# Mutating a minibinder against an RNase H domain

## The sequences and the site

Target, an RNase H type-1 domain-containing protein from Lactobacillales: MLTIHVDASTKGNPGPSGGGFVLSGETLHIQQAFALNGDLTNHQAEFASLLYTLEYLIAHNLTDKTIMIYTDSKILAQTIEKDYAKNSEYQKYLLEIKEKLQMFLLIFINWIPEAKNKGADHLARQGLSKRLKQV

Starting binder, a helical design of 93 residues: SHEELKSRQESLLDYVAYLLRYIKKNAGKLTKAEIDEAEAKIDALDKELMSIRIPAGARGELSPAEMEEVAAELARIDRELDPVAAKLVRAVQ

Predicted starting complex, target first:
């Protein structure tokens, strides 16, 4: 079983954004900080950061393991659990995320308090810094 | 660190809970024998997982050797849950 903590950071709302994740488990320890494309709202950035994380797992052949994803975004966790986006700005992300989730053996998305997601928060802030430095 | 071991234990407790929920949600696609076998293995591993003592907060009481033993036990429980999960998913498909 692998655990992944995911977060996003945005300058403004909407604005430039970054994401980050911490992957742990078995003999793996992976930390990623990454820029996100476009100007995103705080909530869009959380969805985009999760989508990047799922694409990373697929590209690295980590889909045949049990995956436990942790987010401090209640909107993200609830939207995926209910398979419903009331707001149209999340619907595109939800469709892409659902497509990616079908590629996994077992994958679970869990909400956690912000205080328990500090490692991913630090990486997301580094991802935002990378985004702001792009020429 | 004690915080990392505690976090790992909590994630494994989540894994147990989700597997039990997965069985309940998919009970119509499983035989009684498959349910009974999976639940017995999961319940045994859950009991072992709950028995592991990891000091919380500032009470860093475990020696480096004891921390390594706890890490090894958590890793073993994780490895034993994986084939149970895979068998359930295969049976549901």
């Amino acid at each position: 079983m692998l655990t992944i903590h995911v977060d996003a950071s945005t300058k403004g709302n909407p604005g430039p954004s970054g994401g980050g994740f911490v992957l742990s488990g078995e003999t793996l320890h992976i930390q990623q900080a990454f820029a996100l494309n476009g100007d995103l709202t705080n909530h869009q950035a959380e969805f985009a950061s999760l989508l990047y994380t799922l694409e990373y797992l697929i590209a690295h052949n980590l889909t045949d393991k049990t995956i436990m994803i942790y987010t401090d975004s209640k909107i993200l966790a609830q939207t995926i659990e209910k398979d419903y986006a009331k707001n149209s700005e999340y619907q595109k992300y939800l469709l892409e995320i659902k497509e990616k989730l079908q590629m996994f053996l077992l994958i679970f998305i869990n909400w956690i308090p912000e205080a328990k997601n500090k490692g991913a928060d630090h990486l997301a802030r580094q991802g935002l810094s990378k985004r702001l430095k792009q020429v | 660190s004690h915080e990392e071991l505690k976090s790992r234990q909590e994630s494994l407790l989540d894994y147990v809970a989700y597997l039990l929920r997965y069985i309940k949600k998919n009970a119509g696609k499983l035989t009684k024998a498959e349910i009974d076998e999976a639940e017995a293995k999961i319940d045994a591993l859950d009991k072992e997982l709950m028995s592991i003592r990891i000091p919380a907060g500032a009470r860093g009481e475990l020696s480096p050797a004891e921390m390594e033993e706890v890490a090894a036990e958590l890793a073993r429980i994780d490895r034993e849950l994986d084939p149970v999960a895979a068998k359930l998913v295969r049976a549901v498909q």

The site lay mainly on the target's strands, including M68, Y70, L106, F108 and N110, bordered by the loop residues M1, E26, T66 and L105. The binder faced it with helices 1 and 3.

All structures and binding outcomes here were predicted by computer, not measured. Each candidate was built on the baseline, the best design up to that point, and compared with it.

## Candidate 1: V89I

V89I was predicted to impair binding. On binder helix 3, valine had rested against target L105 and L106. Isoleucine kept only L106, and binder Y22 lost its own contact with that leucine. The extra carbon may have disturbed a close fit, and valine stayed.

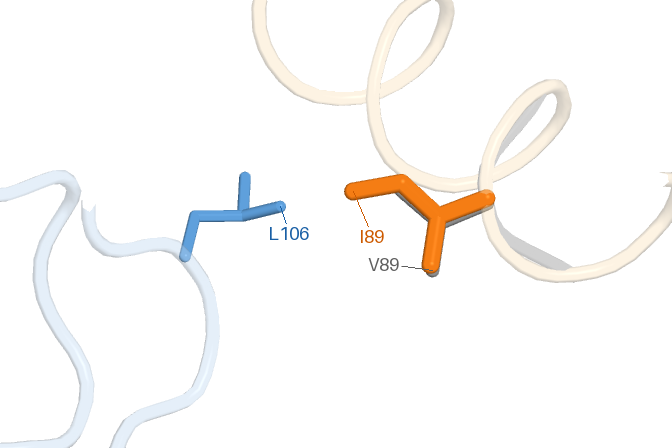
V89I beside target L106, with the old binder laid onto the new pose, the old side chain gray, the new one orange and the target blue. Dashes in these pictures mark polar contacts in a single prediction; some don't hold up in repeat predictions, and the text doesn't count them.

## Candidate 2: Y15H

Predicted binding fell sharply with Y15H, which was discarded. This helix 1 tyrosine had lain against target M1 and T66 and hydrogen-bonded to T66. Histidine is shorter and more polar, so it may have served neither role, but the pose was too uncertain to assign contacts.

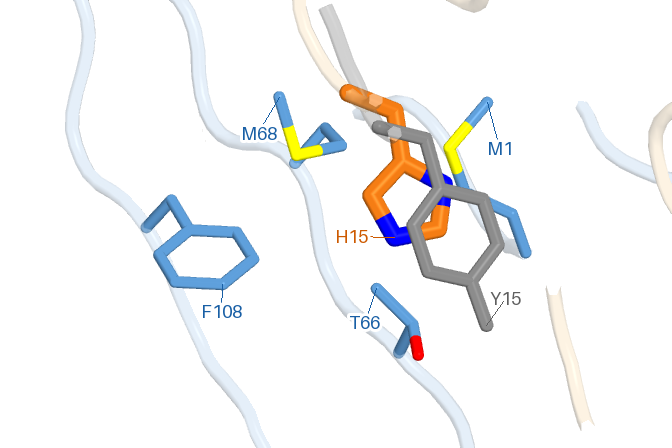
Y15H with target M1, T66, M68 and F108.

## Candidate 3: D78S

D78S weakened predicted binding. From helix 3, aspartate had contacted target M1 and hydrogen-bonded to its backbone, whereas serine only grazed it. A shorter, uncharged side chain probably could not hold this end of the target chain, and aspartate was retained.

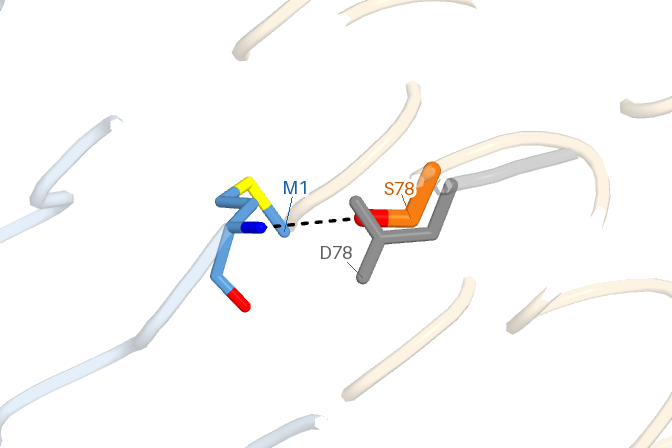
D78S near target M1.

## Candidate 4: D82V and A85I

Together, D82V and A85I were predicted to impair binding, and neither was kept. Valine removed a negative charge from helix 3 near target E26, which should have eased repulsion. Isoleucine, like alanine, only brushed target T66 and L106. Binder Y15 gained contact with target M68, but binder V89 lost L106. The mutations' separate effects could not be resolved.

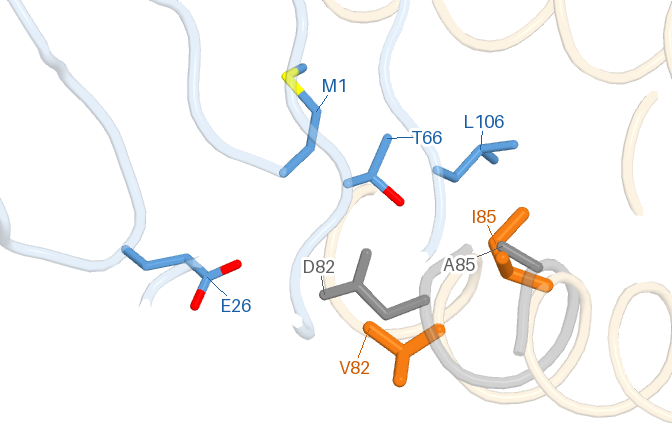
D82V and A85I with target M1, E26, T66 and L106.

## Candidate 5: Y18F and L19V

Y18F with L19V left predicted binding about the same, so the baseline stood. On helix 1, phenylalanine kept tyrosine's packing against target M68, F108 and N110 but lacked the hydroxyl to hydrogen-bond with N110. Valine gave up leucine's marginal contact with target L106. Neither lost contact seemed essential in this combination.

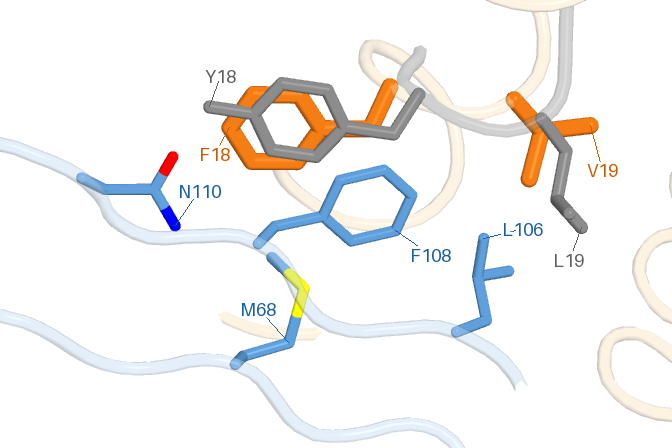
Y18F and L19V with target M68, L106, F108 and N110.

## Candidate 6: L12K

L12K was predicted to impair binding and was dropped. The helix 1 leucine had packed against target M1, which lysine scarcely reached. Binder S11 also lost its hydrogen bond to target Y70. Binder R79 gained a salt bridge to target E26, and binder D82 no longer sat near that charge, but these changes apparently did not offset the losses.

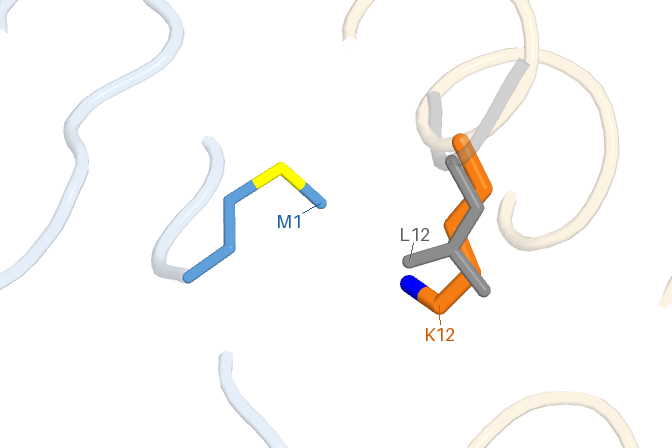
L12K beside target M1.

## Candidate 7: L12F

With L12F, predicted binding hardly moved, and leucine remained. Phenylalanine preserved the packing on target M1, although binder D78 now lay near the like charge of target E26. Set beside lysine, this suggested that the methionine needed a hydrophobic neighbor, whether aliphatic or aromatic.

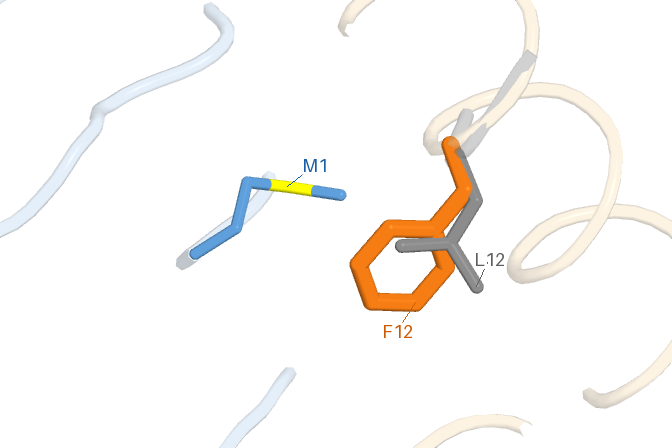
L12F beside target M1.

## Candidate 8: Y18W

Y18W was predicted to improve binding greatly and became the baseline. Like tyrosine, tryptophan lay against target M68 and F108 and hydrogen-bonded to N110, though it no longer packed on that asparagine. Its indole offers a broad ring with a differently placed donor, which may have fitted better. The contacts alone did not explain so large a gain.

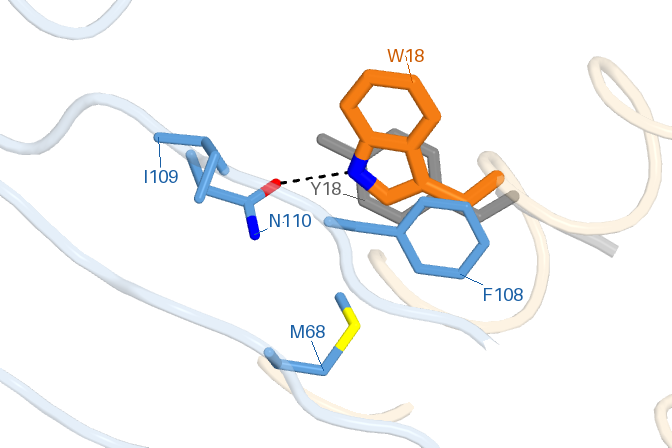
Y18W with target M68, F108, I109 and N110.

## Candidate 9: L19P and A85N

L19P and A85N brought a large loss in predicted binding and were rejected. Binder L19 had grazed target L106, and binder A85 had grazed T66 and L106. No reliable pose emerged for the mutant. Proline could have distorted helix 1, and asparagine put a polar group near a leucine, but neither cause was isolated.

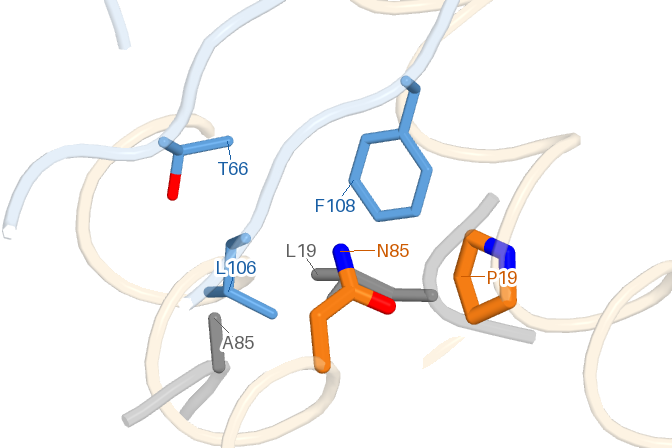
A85N and L19P with target T66, L106 and F108.

## Candidate 10: K6R

K6R made no appreciable difference to predicted binding and was not adopted here. The swap preserved a positive charge early in helix 1, where neither side chain made lasting contact with the target.

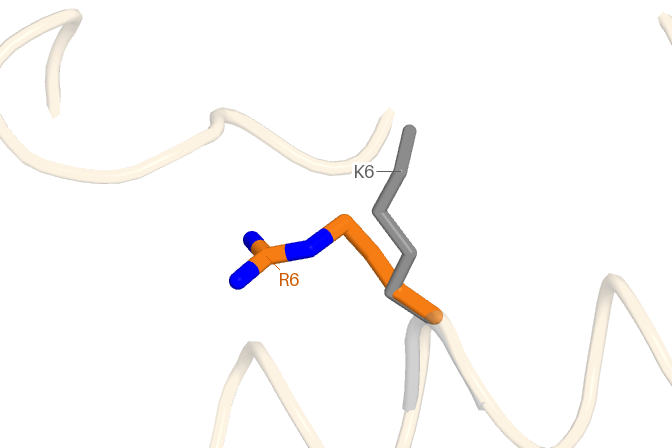
K6R, with no target residue close enough to draw.

## Candidate 11: L12K and D14V

Combining L12K with D14V was predicted to impair binding severely, and the baseline held. Lysine again scarcely met target M1. On helix 1, D14 had packed against and hydrogen-bonded to target Y70, whereas valine, with no polar group, touched M68 instead. Binder W18 lost M68, and binder D78 lost its bond to the M1 backbone. Since L12K had already been unfavorable alone, valine's share was uncertain.

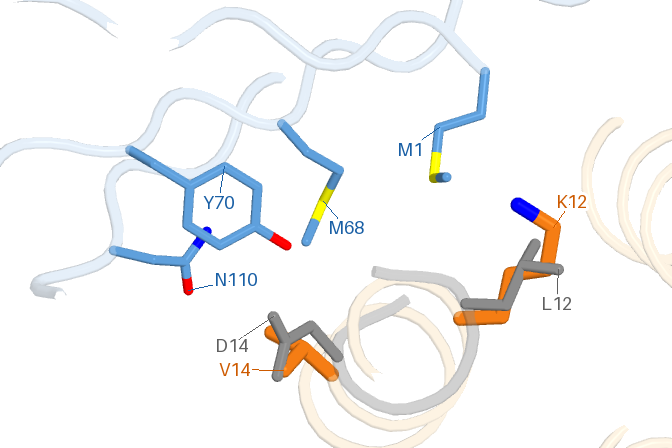
D14V and L12K with target M1, M68, Y70 and N110.

## Candidate 12: Y15L

Y15L greatly weakened predicted binding, so tyrosine stayed. Leucine touched target M68 and F108 as well as M1 and T66, but could not hydrogen-bond to T66. Binder E10 lost its salt bridge to target K116, while binder Y22 and V89 lost target L106 and L105, respectively. Wider packing at one position had apparently come with a poorer overall fit.

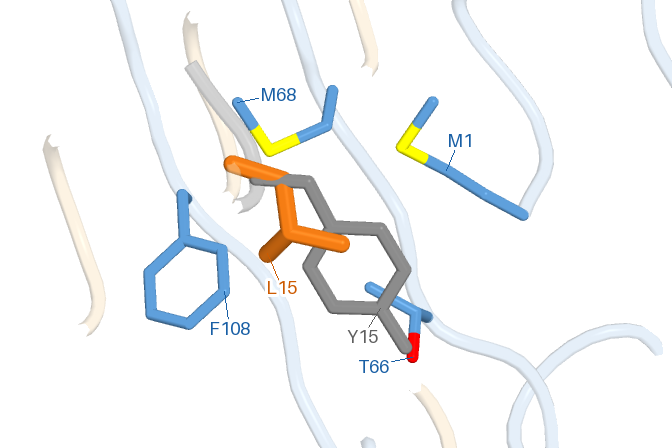
Y15L with target M1, T66, M68 and F108.

## Candidate 13: M50E

Predicted binding was essentially unchanged by M50E, which was not carried forward. The position lay on binder helix 2, where neither methionine nor glutamate engaged the target consistently. The new charge presumably had little to act on.

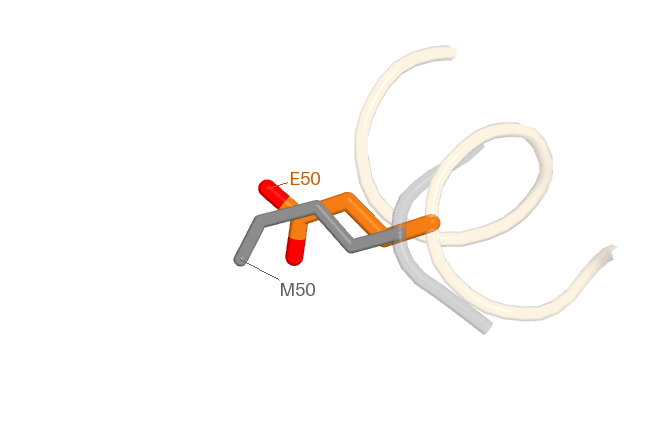
M50E, with no target residue near enough to be shown.

## Candidate 14: K6R and W18Q

K6R with W18Q was predicted to improve binding, and both entered the baseline. R6 still had no stable target contact. Glutamine gave up tryptophan's packing on target M68 but kept F108 and the hydrogen bond to N110, a natural partner for an amide. Binder R8 gained a hydrogen bond to the target M1 backbone and binder R79 a salt bridge to target E26, while binder S11 lost its bond to target Y70.

Because K6R alone had been neutral, W18Q was the likelier source of the gain. The smaller side chain may have let the binder settle differently.

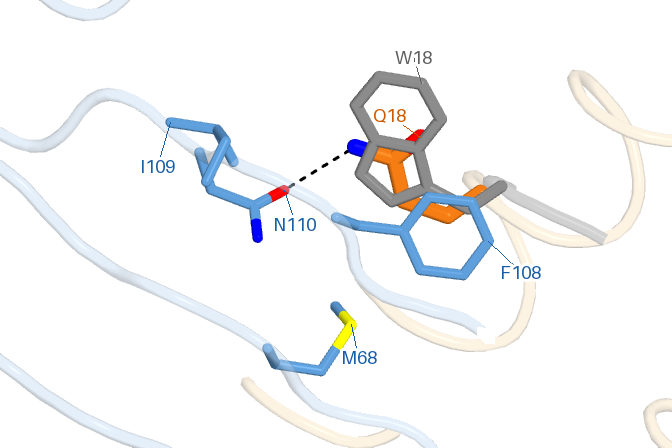
W18Q with target M68, F108, I109 and N110.

## Candidate 15: E10Q and Y15N

E10Q and Y15N were predicted to impair binding heavily, and both were set aside. Neutral glutamine on helix 1 lost the salt bridge to target K116, which binder D14 took up. Asparagine kept target M1 but left T66, touching M68 and hydrogen-bonding to T3 and Y70. Binder R8 and L12 both lost their hold on M1. The rearrangement suggested a shifted helix whose new polar contacts did not compensate.

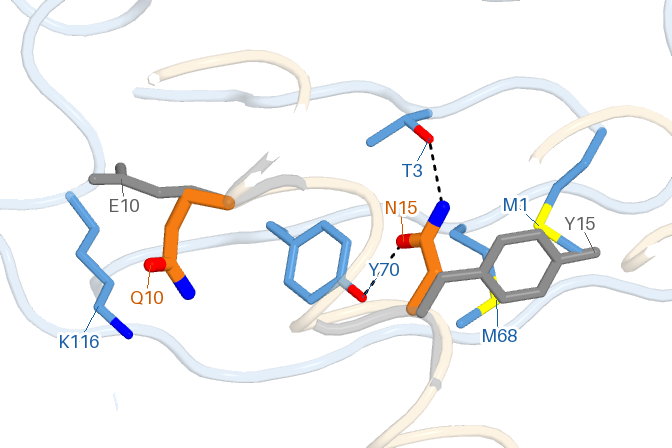
Y15N and E10Q with target M1, T3, M68, Y70 and K116, the old binder laid onto the new pose.

## Candidate 16: Y15T and A85M

Predicted binding dropped steeply with Y15T and A85M, leaving the baseline in place. Threonine touched target M1 and M68 but lost T66, its hydroxyl probably too close to the helix to substitute for tyrosine's. Methionine packed against target T66 and L106, which alanine had only skimmed. Binder R8 and D78 lost their bonds to the M1 backbone, and binder R79 its bridge to target E26. Earlier results cast suspicion on Y15T, though it was not tested alone.

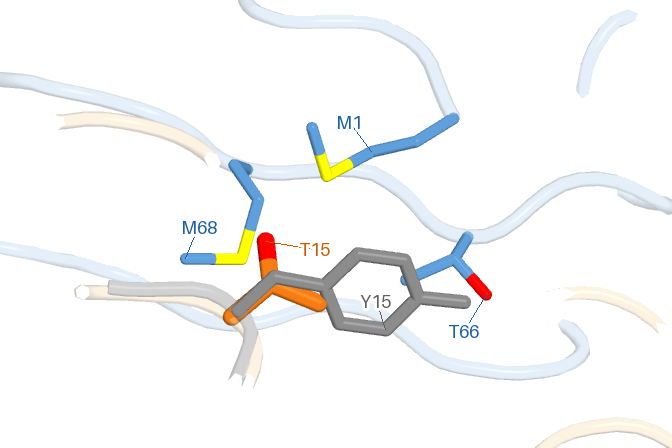
Y15T with target M1, T66 and M68.

## Candidate 17: E10Y and R79K

E10Y with R79K had little effect on predicted binding and was not kept. The binder's salt bridges from E10 to target K116 and from R79 to target E26 both vanished, and binder D82 again approached E26. These bridges seemed dispensable, perhaps because water competes well for surface charges.

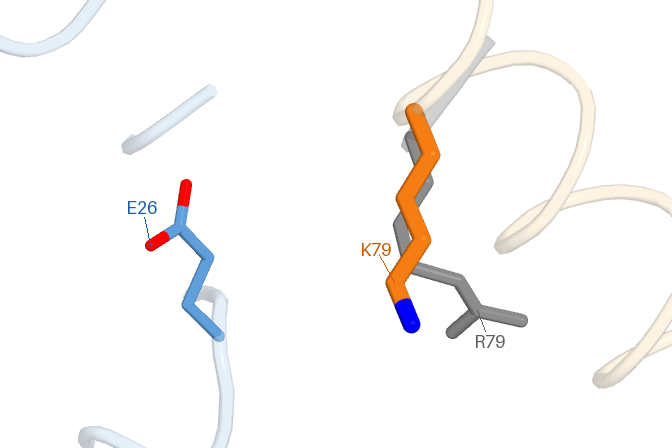
R79K with target E26.

## Candidate 18: R8V and Q18N

R8V and Q18N left predicted binding roughly level, and the baseline was retained. Valine lost arginine's hydrogen bond to the target M1 backbone. The R79 bridge to target E26 also disappeared, with binder D82 near that charge again. Asparagine, although shorter than glutamine, kept both the packing on target F108 and the bond to N110, suggesting that either amide could serve.

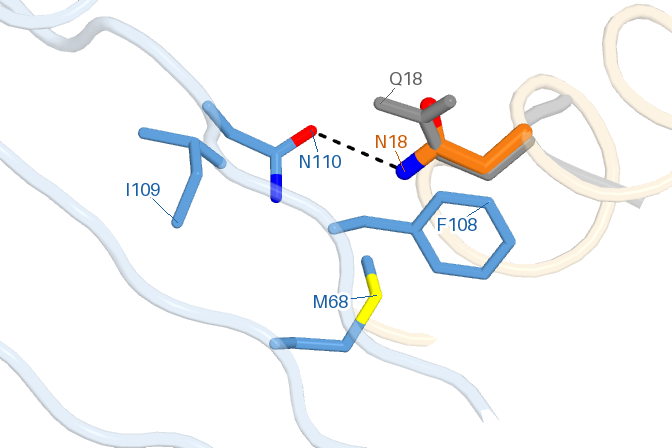
Q18N with target M68, F108, I109 and N110.

## The final design

Candidate 14 was the best overall: SHEELRSRQESLLDYVAQLLRYIKKNAGKLTKAEIDEAEAKIDALDKELMSIRIPAGARGELSPAEMEEVAAELARIDRELDPVAAKLVRAVQ

It differed from the start by K6R and Y18Q, the latter reached through tryptophan. Its predicted binding was much stronger, and its interface was modelled with confidence. That interface also included binder Y22 against target L106 and F108, and a salt bridge from binder R21 to target E81.

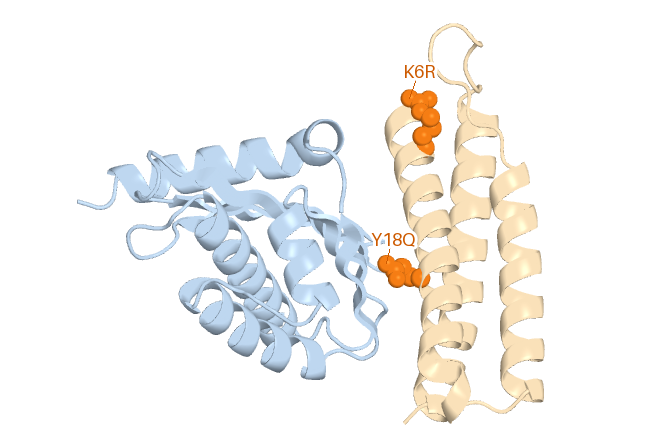
The final complex, with the target pale blue, the binder pale orange and side chains that differ from the start as orange spheres.

## What this target wants from a binder

The predictions favored tyrosine at binder position 15, packed against target M1 and T66 and hydrogen-bonded to T66. Every candidate that replaced it fared far worse. Around target M1, they also favored a hydrophobic residue at binder 12, either leucine or phenylalanine, and aspartate over serine at 78. Valine at binder 89 suited target L105 and L106 better than isoleucine. Binder D14 against target Y70 appeared worth preserving, though it was never changed alone.

Binder position 18 offered the clearest gains in predicted binding. Glutamine was preferred, with asparagine comparable, each tested alongside another mutation, and tryptophan surpassed tyrosine. All four touched target F108 and hydrogen-bonded to N110, so those contacts alone did not account for the order.

The predictions argued against lysine at binder 12 and, less directly, proline within helix 1. Enlarging binder A85 never helped, although it always came with a second mutation. The salt bridges from binder 10 and 79 and the hydrogen bond from binder 8 appeared optional, while the mutations at 6 and 50 made little difference on their own.